# A nanobody against an HTH gntR-type domain-containing protein

The starting design is a 125-residue nanobody that lays its CDR3 along a loop of its target, an HTH gntR-type domain-containing protein, while CDR2 reaches the neighboring strands. All structures and outcomes here are computed predictions, and real binding may differ.

Target sequence: MYIEIDETSRVPVYLQLANQMIHHIAEGNVVPYDQLPSGRAFAKSLQINMHTVNKAYHYLEEKQLILVQPKSGAIIHPDALKAATKVEREDLISRLKPIIDEAKCKQLDVADLLKLIEKGEG

Starting nanobody: QVQLVETGGGLVQAGGSLRLSCAASGRSLSDLDLAWFRQAPGTEREFVALISADGFIAYADSVKGRFVISRDNDKNMAYLQMNSLKSEDTAIYYCGAVDSEGGLTVSRILRGGYWGQGTQVTVSS

Predicted complex (target, then binder):
């Protein structure tokens, strides 16, 4: 699983890691039940501290995209690719709305913006 | 390379048990991650259970508590003990394997693993 960290970015490192892991799940590059590296092993591989990896894993766990098991490490959640629940859908909408409103302030066509994101212009 | 052959399938009544075997040749199972998958007609192949070379075990929610995966590295065999069988367990069962690389076992098998030819399990109600 390829991860690229930019320590000069305004985006916190844990969120860069989490967002790239979400992308890999969304693209099918990793699948439900796949075993993830331990926080220590992943931190060593990425040359970042273990707390940052643990924070990213906690972020993903709260979204039910991974399942953290005591002593067994983390896996991609069995339900990670299942249809969103009503609560999950409402949460996604509530988080997108401020971004869409900002795009409107900047006179960006939201439909065109979404097409660019789907083509990998993100 | 690695060759995998599944045996032990058959017809069984609901509530019954079967034990599937996966015989490996060409390489030692001690270096491989192994998983069982199943496929019913008209569906995608689905994950059932895995056992990694270092002993990590996971089960699909639909089989947890009923199925037990194991391996015998001395015999180069893996097993799937299937208990309390249900009609929805009817499928062709495949064993798959891939070089152990510390995780991502299911996706690595699906992308480029070694596969057996499968064994039919039919559960009559």

Numbering is sequential along each chain, with no antibody scheme applied. In CDR3, Leu104 through Ser107 hydrogen-bond to the target's Asp34 and Gln35 and rest against its Val30, Val31 and Tyr33, while Arg111 reaches the backbone of target Asn29. The framework's Phe47 and Asp61 also meet Tyr33, and CDR2 contributes Phe56. Each variant mutates the incumbent, the best design so far, and is judged against it.

## The target's strands and the Gln35–Pro37 stretch

The first variant has isoleucine in place of Phe56, whose ring lies against target Gln35, Ser72 and Ile75. The model says this greatly weakens the interface, and it finds no reliable pose. In this setting, the broad ring probably bridges loop and strands in a way the shorter side chain cannot.

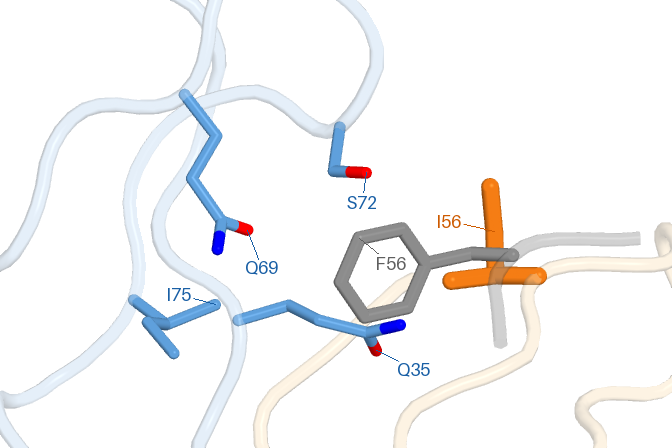
Isoleucine in place of Phe56 near target Gln35, Ser72 and Ile75, with the old side chain gray, the new one orange and the target's residues blue. Throughout, dashed lines are the polar contacts of just the one model drawn; the text goes by what most predictions agree on, which may be fewer bonds.

Next comes serine in place of Gly103, which only grazes target Gln35. This renders the binder more potent in the prediction, and the variant becomes the incumbent. Serine sits against Gln35 and Pro37, and the binder's Thr105 gains a backbone hydrogen bond to Gln35. A small side chain may steady the loop while adding a little contact.

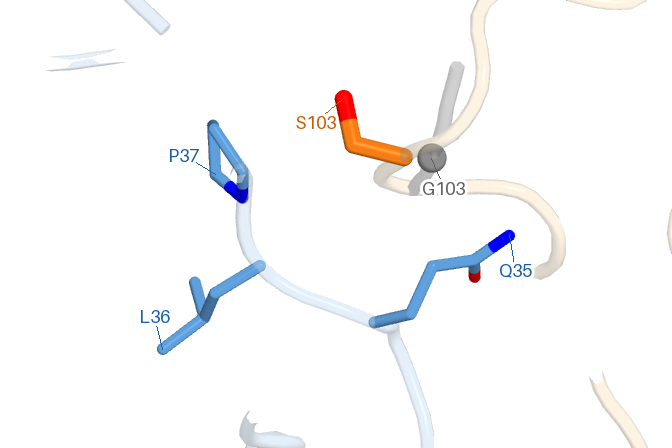
Serine in place of Gly103, beside target Gln35, Leu36 and Pro37.

One variant combines valine in place of Phe56, threonine in place of Ser103 and asparagine in place of Val106. The first two positions hold the contacts just described, and Val106 covers target Val31 and Tyr33 while making a backbone hydrogen bond to Asp34. Next to the incumbent, it is predicted to bind far worse. The pose shifts, Val56 has no consistent partner, Thr103 keeps only Pro37, and Asn106 keeps only the backbone bond. The binder's Thr105 also loses its bonds to Gln35. Lost nonpolar contact is a plausible cause, but the blame cannot be divided.

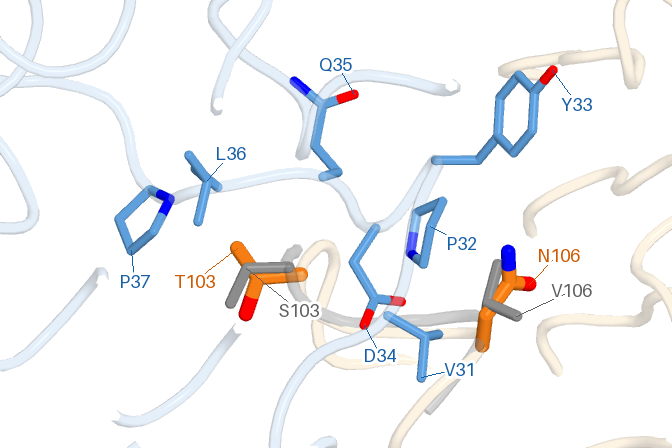
Asparagine in place of Val106 and threonine in place of Ser103, along target Val31 to Pro37.

Another has threonine in place of Ser52, valine in place of Gly102 and threonine in place of Ser103. The first two merely brush target Gln35, while Ser103 touches Gln35 and Pro37. The predicted call is weakened binding. Thr52 and Val102 remain peripheral, Thr103 adds target Leu36, and the binder's Ser107 slips off Val31. Three added β-branched residues may strain the loops, though none is tested alone.

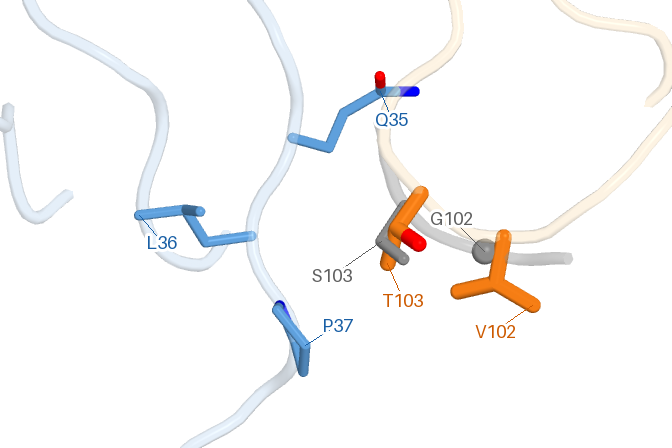
Threonine in place of Ser103 and valine in place of Gly102, near target Gln35, Leu36 and Pro37.

With proline in place of Ser103, again at the contact with target Gln35 and Pro37, affinity is estimated to be far below the incumbent's. Proline touches both of these and Leu36 too, but the binder's Thr105 loses its hydrogen bonds to Gln35. The ring likely forces a backbone shape that suits those bonds poorly.

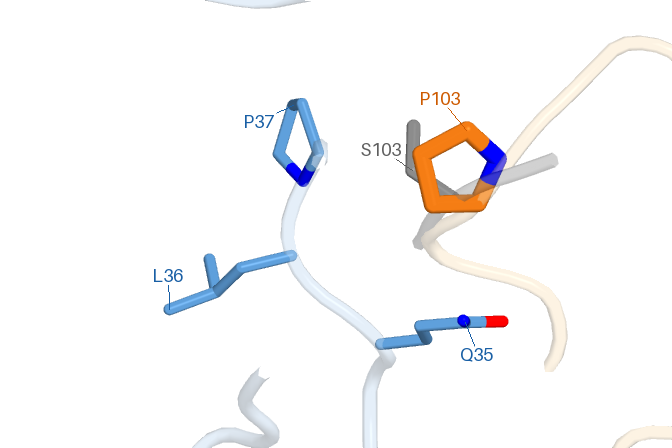
Proline in place of Ser103, against target Gln35, Leu36 and Pro37.

## The Asn29–Asp34 loop and the CDR2 contact

The binder's Ser107 rests on target Val31 and hydrogen-bonds to Asp34 through both backbone and side chain. The model says tyrosine in place of Ser107 severely weakens the interface. No dependable pose emerges, perhaps because the ring is too large for the space and carries its hydroxyl too far out for Asp34.

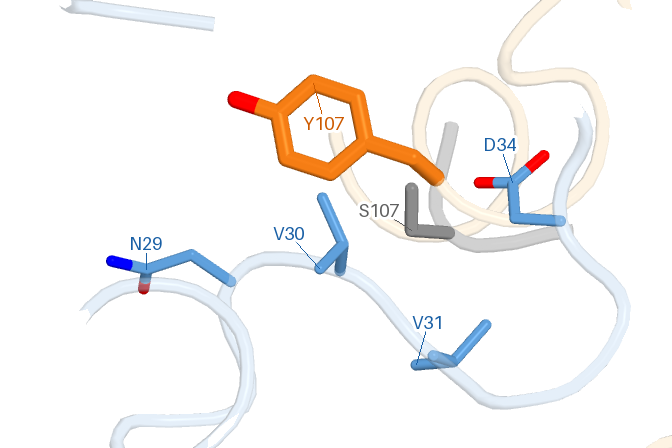
Tyrosine in place of Ser107, near target Asn29, Val30, Val31 and Asp34.

Valine in place of Phe56, this time alone, replaces the ring lying on target Gln35, Ser72 and Ile75. It renders the binder much less potent, as modelled. Valine makes no lasting contact, and the binder's Ser103 comes away from Gln35. Like isoleucine, it seems too small to stand in for the ring with the rest of this interface as it is.

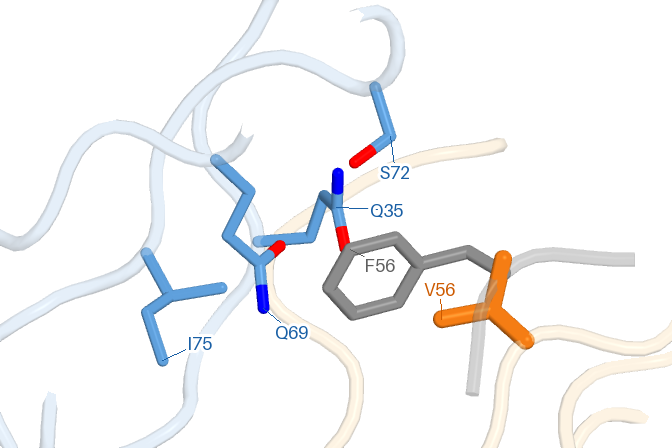
Valine in place of Phe56, facing target Gln35, Gln69, Ser72 and Ile75.

Alanine in place of Ser107 removes only the hydroxyl from the residue that meets target Val31 and Asp34. This variant is expected to bind far worse than the incumbent, and the model cannot place it with confidence. Since alanine can hardly crowd the site, the hydroxyl's bond to the Asp34 carboxylate looks important in itself.

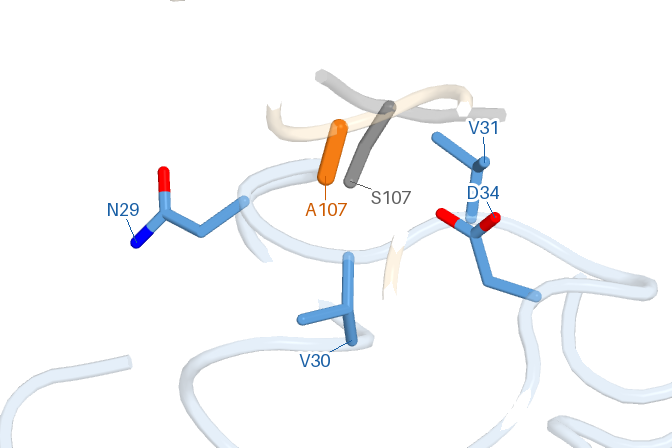
Alanine in place of Ser107, near target Val31 and Asp34.

For glutamine in place of Arg111, which hydrogen-bonds to the backbone of target Asn29, the predicted call is essentially unchanged, and the incumbent stays. Glutamine makes the same bond, suggesting that a hydrogen-bond donor is enough here and the positive charge adds little.

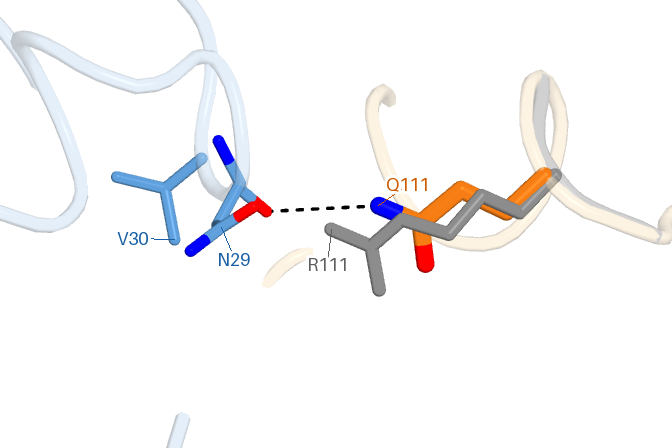
Glutamine in place of Arg111, beside target Asn29 and Val30.

## The Tyr33–Ile75 surface and the CDR3 backbone

The next mutation is valine in place of Ala58, a CDR2 residue with no regular target contact. Affinity is estimated to be higher than the incumbent's, so Val58 is carried forward alongside Ser103. Valine nestles against target Tyr33 and Ile75, and the binder's Ala60 now meets Tyr33 as well. The two extra methyl groups appear to fill a nonpolar gap that alanine leaves open.

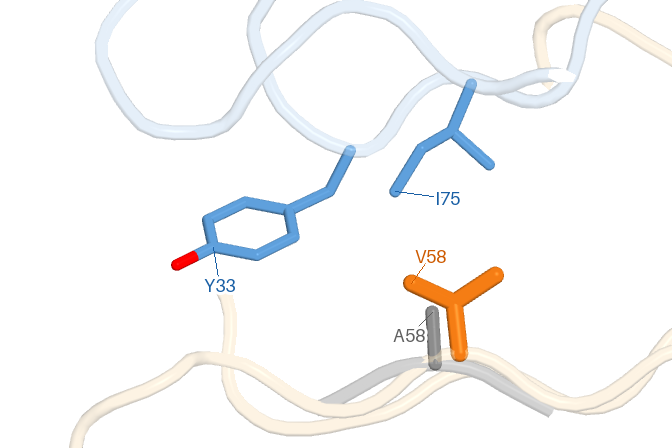
Valine in place of Ala58, with target Tyr33 and Ile75.

Tryptophan in place of Ser103 changes the residue beside target Gln35 and Pro37. The model says this weakens the interface. The indole adds Leu36 to those contacts, while the binder's Ser107 trades its packing on Val31 for a hydrogen bond to that residue's backbone. With its present neighbors, the large ring may push the loop slightly out of its fit.

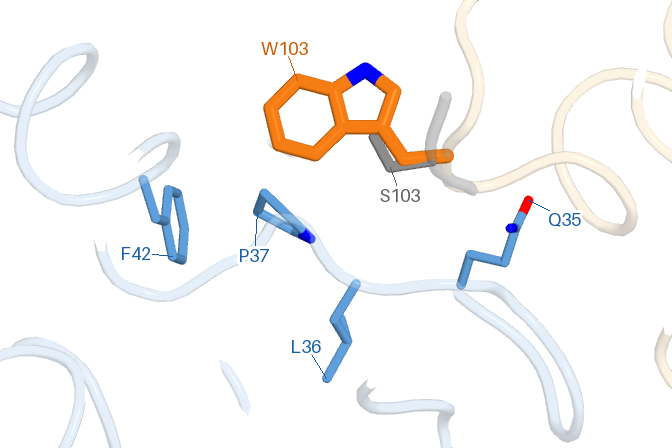
Tryptophan in place of Ser103, near target Gln35, Leu36, Pro37 and Phe42.

Asparagine in place of Ser107 offers a different polar group at the contact with target Val31 and Asp34. The prediction makes this binder far less potent. Asn107 keeps Val31 and the backbone bond to Asp34, but its side chain bonds to the Asn29 backbone instead. Elsewhere in the binder, Arg111 gains a bond to target Gly28, Ser103 leaves Gln35, and Thr105 loses its backbone bonds to Asp34 and Gln35. Polarity alone seems insufficient without serine's short reach.

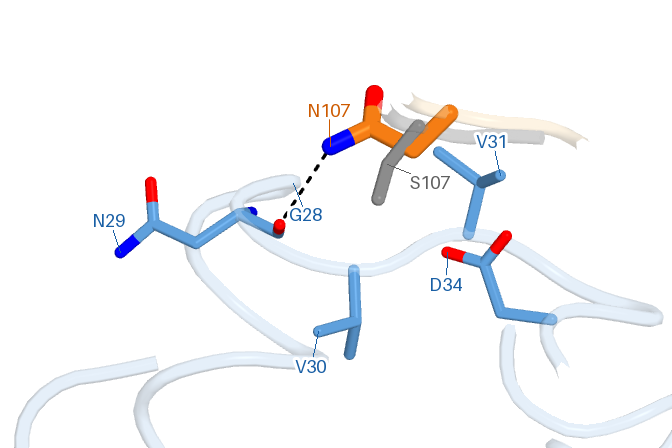
Asparagine in place of Ser107, among target Gly28, Asn29, Val30, Val31 and Asp34.

A triple variant has tryptophan in place of Leu50, aspartate in place of Ser103 and glycine in place of Leu104. Leu50 skims target Tyr33 and Gln35, Ser103 touches Gln35 and Pro37, and Leu104 lies on Val30 and Asp34 while pairing backbones with Gln35. Next to the incumbent, it is predicted to bind far worse. With no trustworthy pose, there are no contacts to show which mutation is responsible.

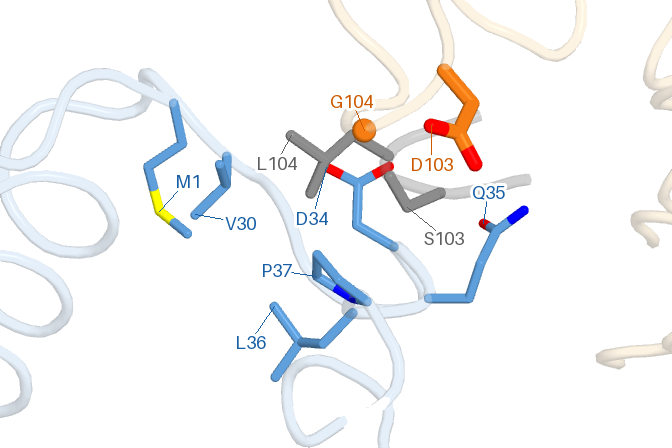
Glycine in place of Leu104 and aspartate in place of Ser103, laid onto the earlier design's pose near target Val30 and Asp34 to Pro37.

For lysine in place of Ser107, the partner of target Val31 and Asp34, the predicted call is greatly weakened binding. Again the model settles on no pose. Lysine could in principle pair with the aspartate, but it is probably too long for a site that serine reaches directly.

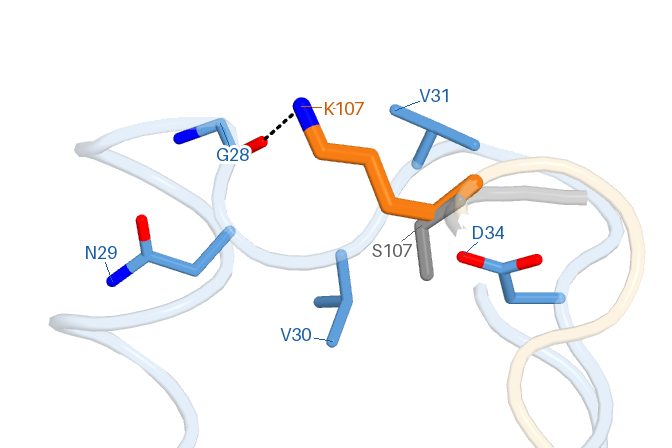
Lysine in place of Ser107, near target Gly28 to Val31 and Asp34.

## The surface around Val30

Another variant has isoleucine in place of Phe56, tryptophan in place of Ser103 and glycine in place of Leu104. The old residues cover, respectively, target Gln35, Ser72 and Ile75; Gln35 and Pro37; and Val30 and Asp34, with Leu104 also pairing backbones with Gln35. Affinity is estimated to exceed the incumbent's, and all three mutations are carried forward. Trp103 now spreads over target Met1, Val30, Leu36 and Pro37, Gly104 keeps the backbone bond, and Ile56 touches only Ser72.

Ile56 and Trp103 each fared worse alone, so context matters. Removing the leucine side chain plausibly lets the indole take over Val30, and Val58, absent from the earlier tests at position 56, now covers Ile75. Neither idea is tested separately, so the gain belongs to the combination.

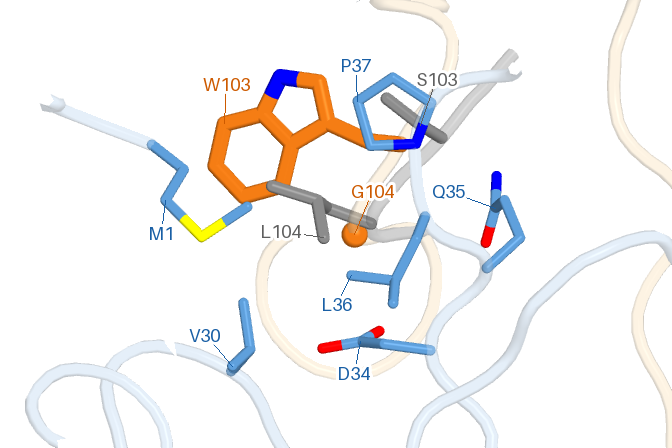
Tryptophan in place of Ser103 and glycine in place of Leu104, by target Met1, Val30, Leu36 and Pro37.

Next are asparagine in place of the binder's Asp33, tyrosine in place of Gly102 and leucine in place of Ser107. Asp33 grazes target Gln35, Gly102 skirts Gln35 to Pro37, and Ser107 lies on Val30 and Val31 while bonding to Asp34. The model says the interface is much weaker. Asn33 has no stable contact. Tyr102 reaches target Pro37, Leu107 meets Asn29 and Val31, and Trp103 gains Phe42. However, the side-chain bond to Asp34 disappears, as do the backbone bonds from Gly104 and Thr105 to Gln35. That fits the other substitutions of Ser107, although the two accompanying mutations may contribute.

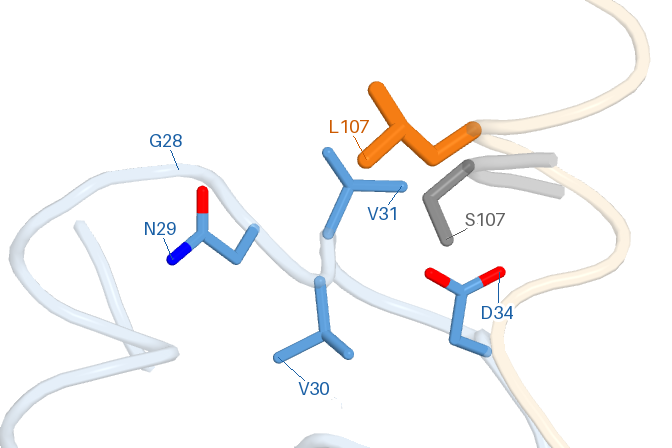
Leucine in place of Ser107, near target Gly28 to Val31 and Asp34.

## What this target wants

The best design overall carries Ile56, Val58, Trp103 and Gly104. It is predicted to bind far better than the start, with a confidently modelled interface.

Final nanobody: QVQLVETGGGLVQAGGSLRLSCAASGRSLSDLDLAWFRQAPGTEREFVALISADGIIVYADSVKGRFVISRDNDKNMAYLQMNSLKSEDTAIYYCGAVDSEGWGTVSRILRGGYWGQGTQVTVSS

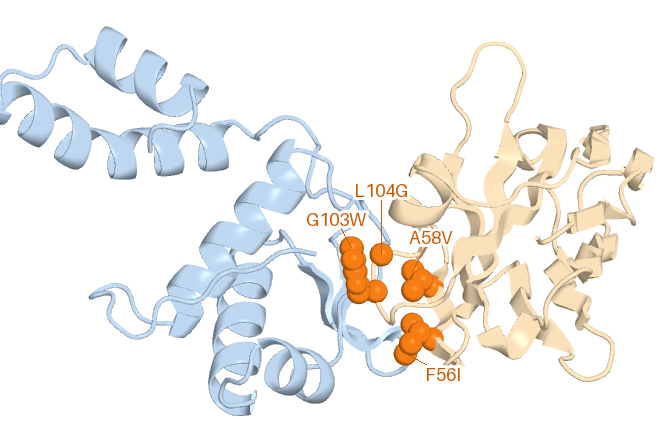
The whole final complex, with the target pale blue, the binder pale orange and the side chains that differ from the start as orange spheres.

The predictions favor a CDR3 whose residues 104 to 107 keep their backbone hydrogen bonds to target Asp34 and Gln35. Position 107 wants serine, whose short hydroxyl meets Asp34; smaller, larger and charged replacements all fare much worse. At 111, arginine or glutamine can serve the backbone of target Asn29.

Around these bonds, the predictions favor nonpolar cover: the binder's Val106 on target Val31 and Tyr33, Phe47 and Ala60 on Tyr33, and Val58 on Tyr33 and Ile75. Position 103 suits serine when Leu104 is present, while tryptophan is favored only in the combination with Gly104 and Ile56. Outside that combination, position 56 is best left as phenylalanine. They argue against proline at 103, and against any added contact that costs the hydrogen bonds to Asp34 and Gln35.